# Designing a minibinder against RecX

A tryptophan sits in a loop of the regulatory protein RecX, close to a helix bearing valine, methionine and alanine among charged glutamates and arginines. This patch is the target of a 68-residue helical minibinder. Every structure and every effect on binding described here is computed rather than measured.

The target sequence: MKPSIDQTDEQSDDRSNDAQQAEEVLVRLMARREHSAQELRQKLKQRGFDHNVVELVLEKAQQQGWQSDQRFAQVWVRTCIARGDGARKINAQAQQKGLSSELIQQALAAEQPNWSDACFERLLRKFGEQPPQDQKQRDKIMRHLLQRGFSFDEIKRALERQRQGDAD

The starting binder: MRSEEEREAIVRALKYIYINLRRSALEELDEEARREGLSPEEFREMRERLEEIFDWLFEAIKELARSS

Each mutant is compared with the parent sequence, meaning the best design up to that point.

1. What do E51Y and D55Y do together in the binder's second helix? They bring a large predicted loss. Glu51 has no steady contact in the parent, while Asp55 forms a salt bridge with the target's Arg28. Tyrosine cannot replace that charge pairing, which may matter, but the mutant has no reliable pose and neither change can be blamed alone.

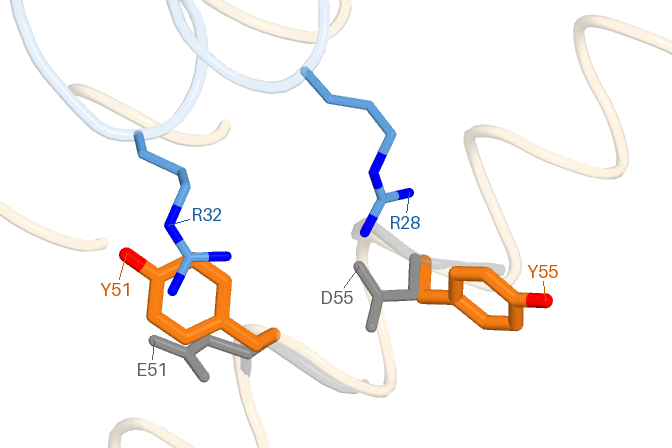
E51Y and D55Y, laid onto the parent's pose near target Arg28 and Arg32, with old side chains gray, new ones orange and target residues blue. Each close-up shows one of several predicted models, with close polar atoms joined by dashes; the discussion ignores those that don't recur across predictions.

2. And E51W by itself? This mutant is predicted to bind more weakly, and its placement is uncertain. The binder's Glu51 has no steady contact to lose, so the contacts offer no explanation. A bulky ring may suit the arginine-rich surroundings less well than an acid.

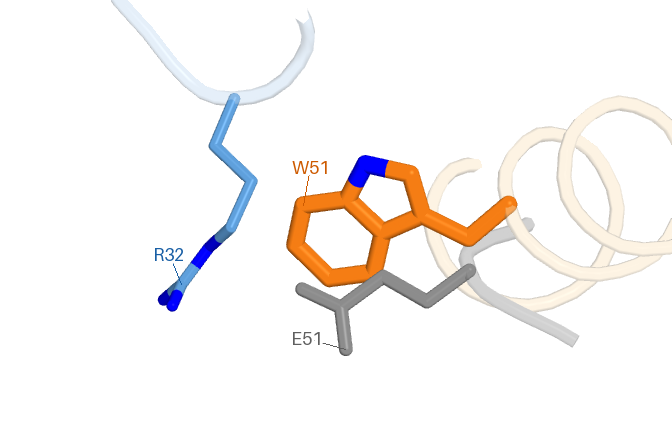
E51W beside target Arg32.

3. How does R23M, in the first helix, fare? The result is a predicted loss. The binder's Arg23 hydrogen-bonds to the backbone of target Met30, packs against Arg33 and Glu34, and forms a salt bridge with Glu34. The mutant's pose is unresolved, but methionine offers neither the charge nor a side-chain hydrogen-bond donor.

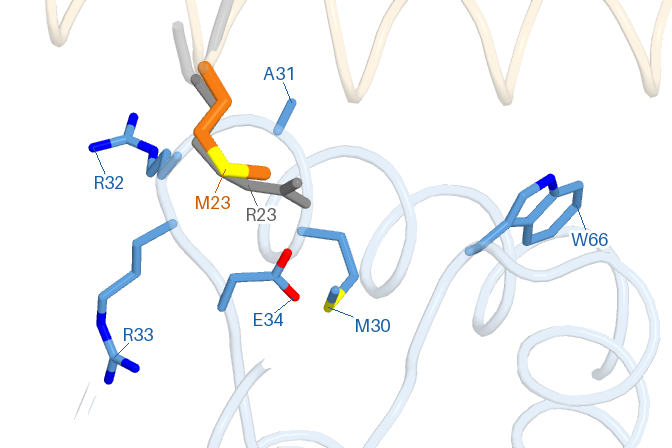
R23M with target Met30 through Glu34 and Trp66.

4. What about pairing I19D with R23T? Predicted binding is much weaker, with no trustworthy pose. The binder's Ile19 normally rests on the target's Val27, Met30, Ala31 and Trp66. Aspartate would put a charge on that greasy patch, and threonine is probably too short to reach arginine's partners. Either could contribute.

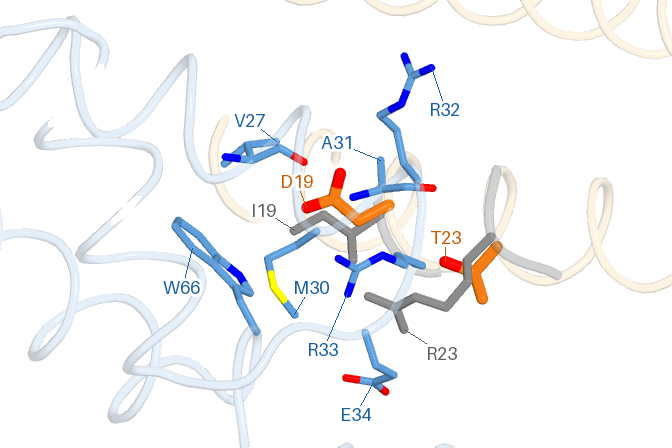
I19D and R23T, laid onto the parent's pose near target Val27, Met30 through Glu34, and Trp66.

5. What follows from K15E and K62R, one change in each helix? The pair is predicted to bind more weakly and cannot be placed with confidence. In the parent, Lys15 pairs with the target's Glu23 and touches Trp66, while Lys62 lies against target Glu24. Reversing the charge opposite Glu23 is the likelier culprit, though the two changes are not separated.

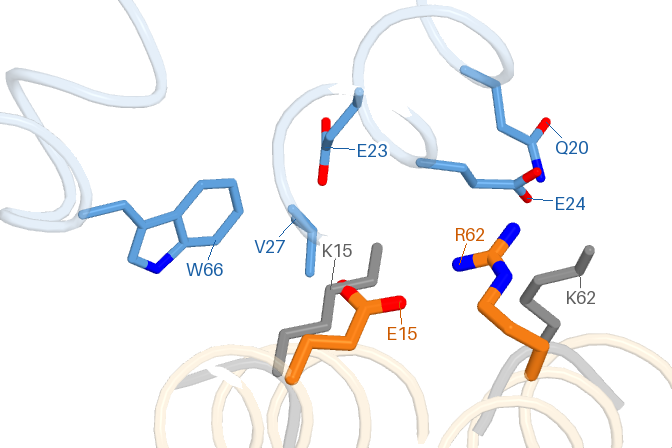
K15E and K62R, laid onto the parent's pose near target Glu23, Glu24, Val27 and Trp66.

6. Does R23F suit the first helix? It gives a predicted loss, again without a dependable pose. Like methionine, phenylalanine cannot reproduce arginine's side-chain bonds to the target's Met30 backbone and Glu34. Hydrophobic bulk seems a poor substitute for polar bonding here.

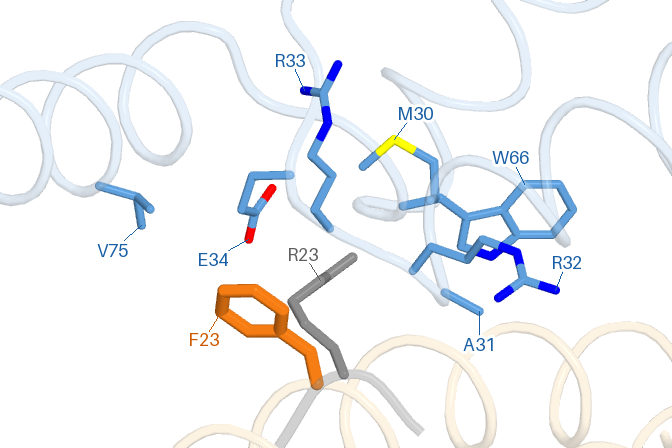
R23F with target Met30 through Glu34, Trp66 and Val75.

7. What happens next door, with R22V? The mutant is predicted to bind more tightly. The binder's Arg22 packs on target Ala31 and hydrogen-bonds to its backbone, but sits near the like charge of Arg32. Valine keeps only the packing, and binder Glu51 now forms a salt bridge with Arg32. Relief of repulsion plausibly outweighs the lost bond, even though binder Arg23 slips off target Arg33 and nears the positive Arg71. R22V joins the parent sequence.

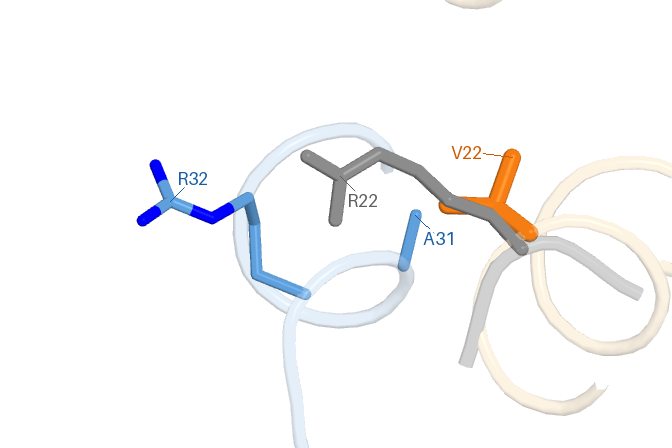
R22V with target Ala31 and Arg32.

8. How does I19M compare? Predicted binding is about the same. Methionine still covers the target's Val27, Ala31 and Trp66, but misses Met30, and binder Tyr16 loses touch with Trp66. A flexible hydrophobic chain appears to be an adequate stand-in, with no advantage, so Ile19 stays.

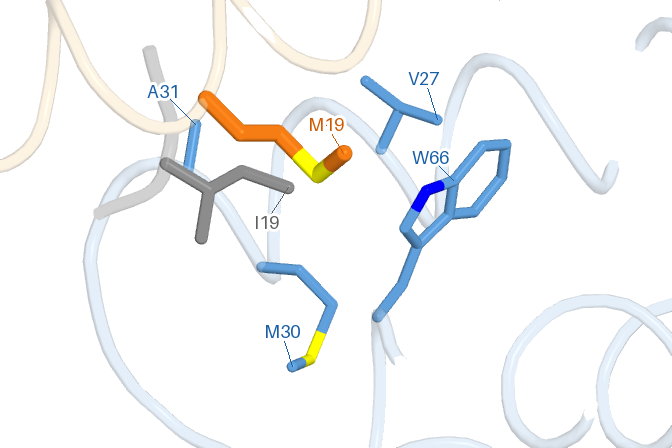
I19M among target Val27, Met30, Ala31 and Trp66.

9. What does R12P do, earlier in the first helix? It yields a predicted gain. The binder's Arg12 packs on and hydrogen-bonds to target Gln64. Proline keeps the packing and trades that bond for one from its backbone to Trp66. Binder Tyr16 also reaches target Gly65, and binder Arg23 returns to Arg33. Proline often disrupts helices, but here its compact ring may let the helix settle against the loop. The change is carried forward.

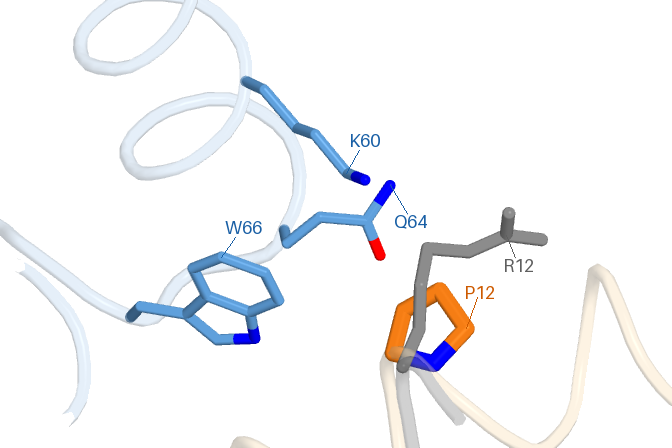
R12P near target Lys60, Gln64 and Trp66.

10. What is the effect of I19F? The predicted loss is large. Phenylalanine touches the target's Met30, Ala31 and Trp66 but not Val27. Binder Pro12 loses its bond to Trp66, Tyr16 leaves Gly65 and Phe58 leaves Val27, while Tyr18 gains a hydrogen bond to target Arg32. The rigid ring probably wedges the surfaces apart in a way that flexible methionine does not.

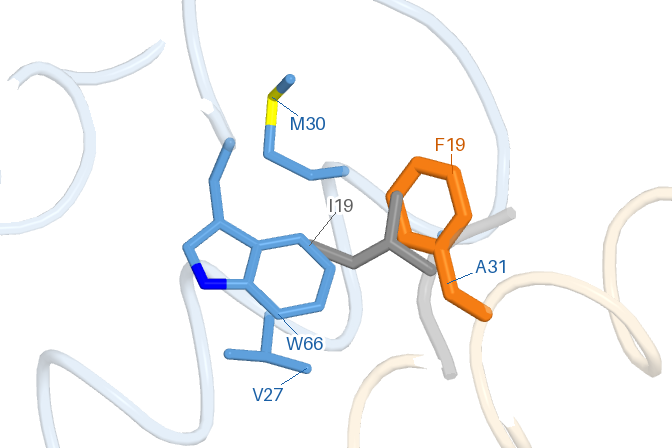
I19F among target Val27, Met30, Ala31 and Trp66.

11. Does K15N make a difference? Predicted binding hardly moves. Asparagine replaces the salt bridge to target Glu23 with a hydrogen bond and, like lysine in this parent, packs on Val27 and Trp66. The new loop contacts of binder Pro12 and Tyr16 disappear. A positive charge seems dispensable here, but the parent keeps Lys15.

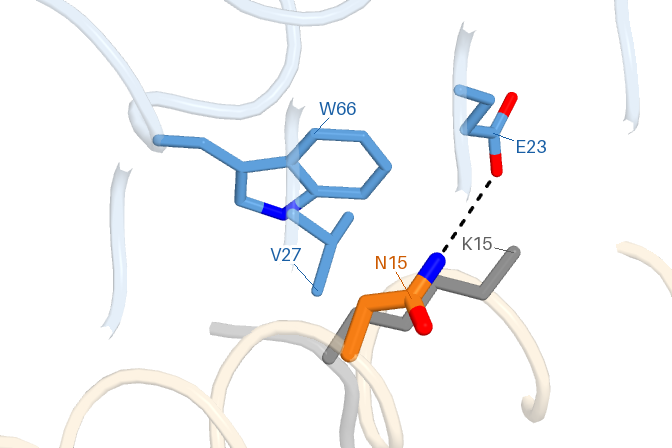
K15N with target Glu23, Val27 and Trp66.

12. What comes of combining K15Y and R23Q? Together they are predicted to bind more tightly. The binder's Tyr15 gives up the salt bridge but lies across target Glu23, Val27 and Trp66. Gln23 loses target Glu34, yet preserves arginine's hydrogen bond to the Met30 backbone and the backbone-to-backbone bond with Ala31, and packs on Ala31 and Arg33. Binder Val22 also reaches target Arg32. Broader packing and less positive charge could both help, and the credit cannot be divided. Both changes enter the parent sequence.

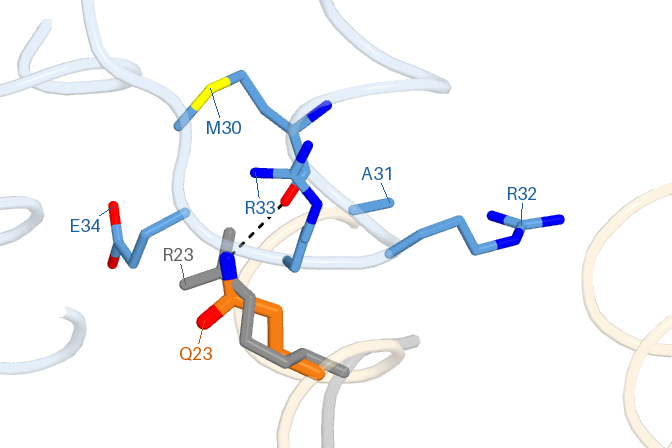
R23Q, one of the two changes, with target Met30 through Glu34.

13. Back in the second helix, what about F54W? This mutant is predicted to bind far more weakly. The binder's Phe54 only grazes target Arg32, tryptophan makes no steady contact, and the whole pose shifts. The larger ring may disturb the binder's own helix packing, though the contacts cannot establish that.

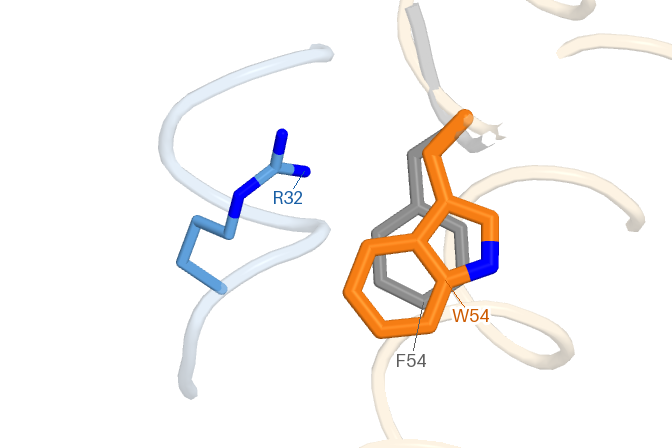
F54W near target Arg32.

14. How does the binder respond to I19V? It shows a predicted loss. One carbon shorter than isoleucine, valine keeps the target's Met30 and Ala31 but no longer reaches Val27 or Trp66. Binder Val22 also loses target Arg32. The patch is probably left underfilled.

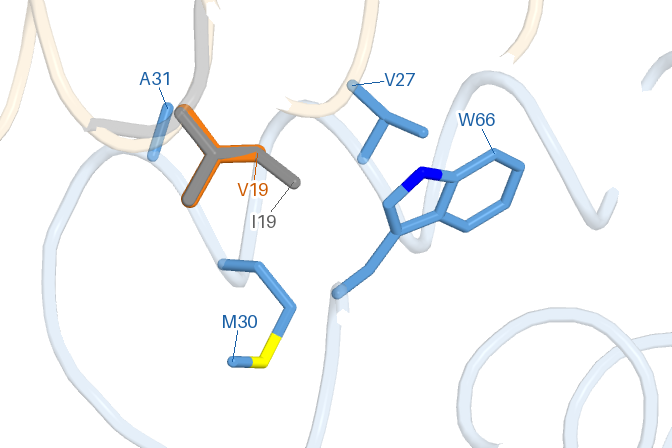
I19V among target Val27, Met30, Ala31 and Trp66.

15. Where do Y18S and E51M, one in each helix, lead? They lead to a large predicted loss. The binder's Tyr18 covers target Val27 and Ala31, whereas serine makes no steady contact. Met51 touches target Arg32 but cannot form the salt bridge. Binder Phe58 trades Glu24 for Ala31, and Val22 loses Arg32. Lost packing and lost charge pairing are both plausible causes.

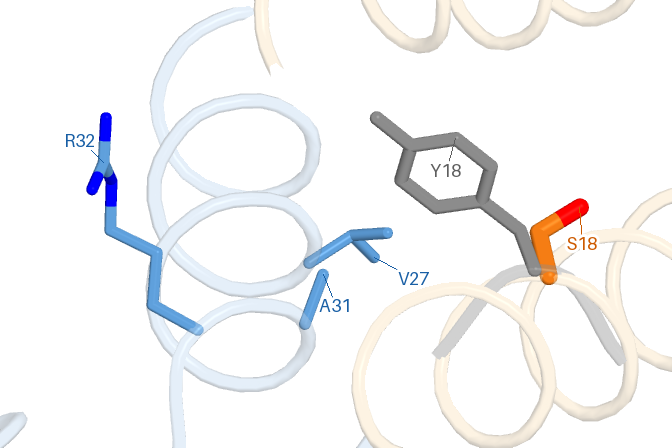
Y18S, one of the two changes, near target Val27, Ala31 and Arg32.

16. And I19E? Binding is predicted to be far weaker, and no convincing pose emerges. Glutamate would place a charge where isoleucine covers the target's Val27, Met30, Ala31 and Trp66. The cost of stripping water from that charge is the likely reason.

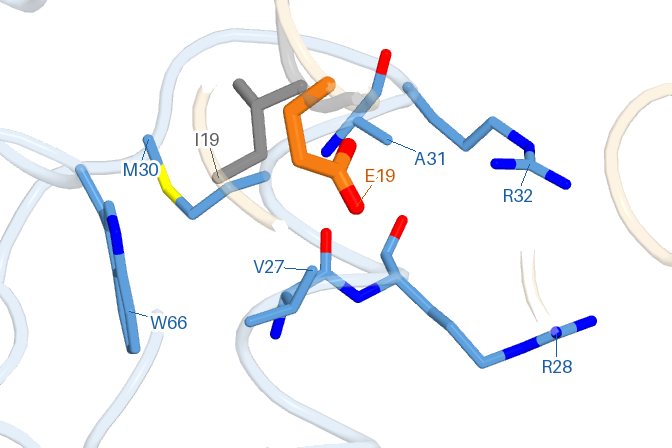
I19E, laid onto the parent's pose near target Val27, Arg28, Met30, Ala31, Arg32 and Trp66.

17. What does F54Y do? It leaves predicted binding essentially level. Tyrosine makes no steady contact where phenylalanine brushes target Arg32, and binder Val22 loses that arginine too. The position seems to accept an added hydroxyl more readily than tryptophan's second ring. Phe54 stays.

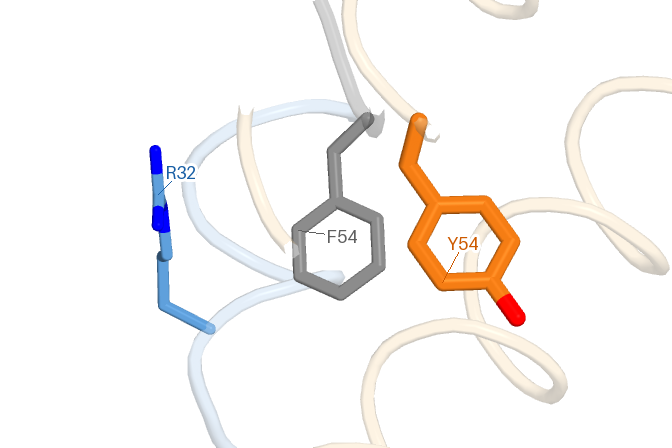
F54Y near target Arg32.

18. How does Q23E fare in the first helix? The model predicts a large loss and finds no reliable pose. Glutamate has nearly the shape of the binder's Gln23, but lacks the amide that can donate a hydrogen bond to the target's Met30 backbone. It also brings a negative charge near target Glu34. Both effects probably work against it.

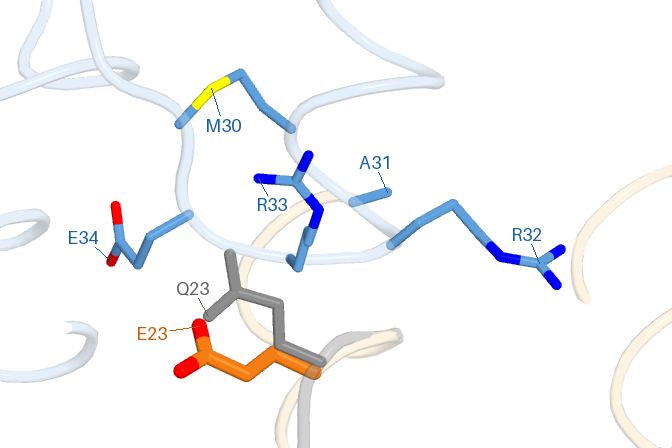
Q23E with target Met30 through Glu34.

19. What happens with Y15A? The mutant is predicted to bind much more weakly. Alanine still touches the target's Val27 and Trp66 but loses Glu23, and a new contact between binder Ile10 and target Glu24 does not compensate. Lysine, asparagine and tyrosine all engage Glu23, which suggests that this position needs more reach than a methyl group gives.

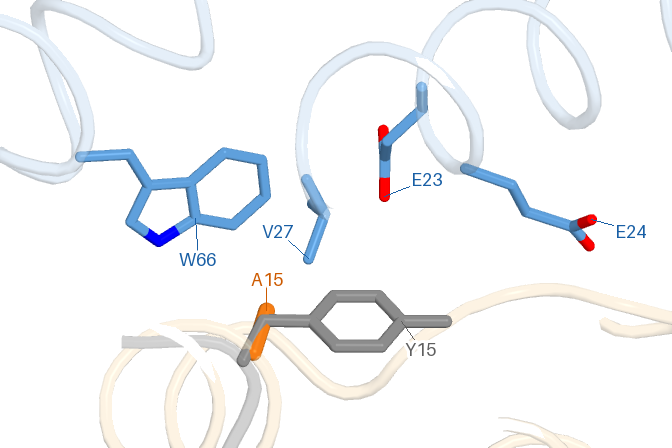
Y15A near target Glu23, Glu24, Val27 and Trp66.

The best design overall is the mutant from step 12, carrying R12P, K15Y, R22V and R23Q. It is predicted to bind far more tightly than the starting binder, with a confidently modelled interface.

The final sequence: MRSEEEREAIVPALYYIYINLVQSALEELDEEARREGLSPEEFREMRERLEEIFDWLFEAIKELARSS

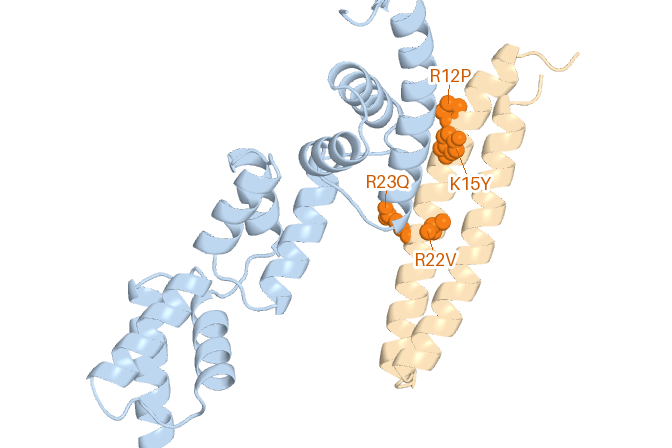
The final complex, with the target pale blue, the binder pale orange and the side chains that differ from the start as orange spheres.

So what does RecX want from a binder? The predictions favor a snug cover over its Val27, Met30, Ala31 and Trp66. Binder position 19 is the center and prefers isoleucine or methionine, with valine apparently too small, phenylalanine too bulky and acids unwelcome. Binder Tyr16, Tyr18 and Phe58 surround it, and Pro12 fits against the target's Gln64 and Trp66. Position 15 favors a side chain that reaches target Glu23, with tyrosine in the best design and alanine a poor choice.

At the polar edge, the predictions favor a long hydrogen-bond donor, glutamine or arginine, at binder position 23 for the target's Met30 backbone. Hydrophobic residues and glutamate are best avoided there. Near target Arg32, they prefer valine to arginine at binder position 22, and a ring no larger than tyrosine at 54. The best model also pairs opposite charges along the second helix: binder Glu51 with target Arg32, Asp55 with Arg28, and Lys62 with Glu24.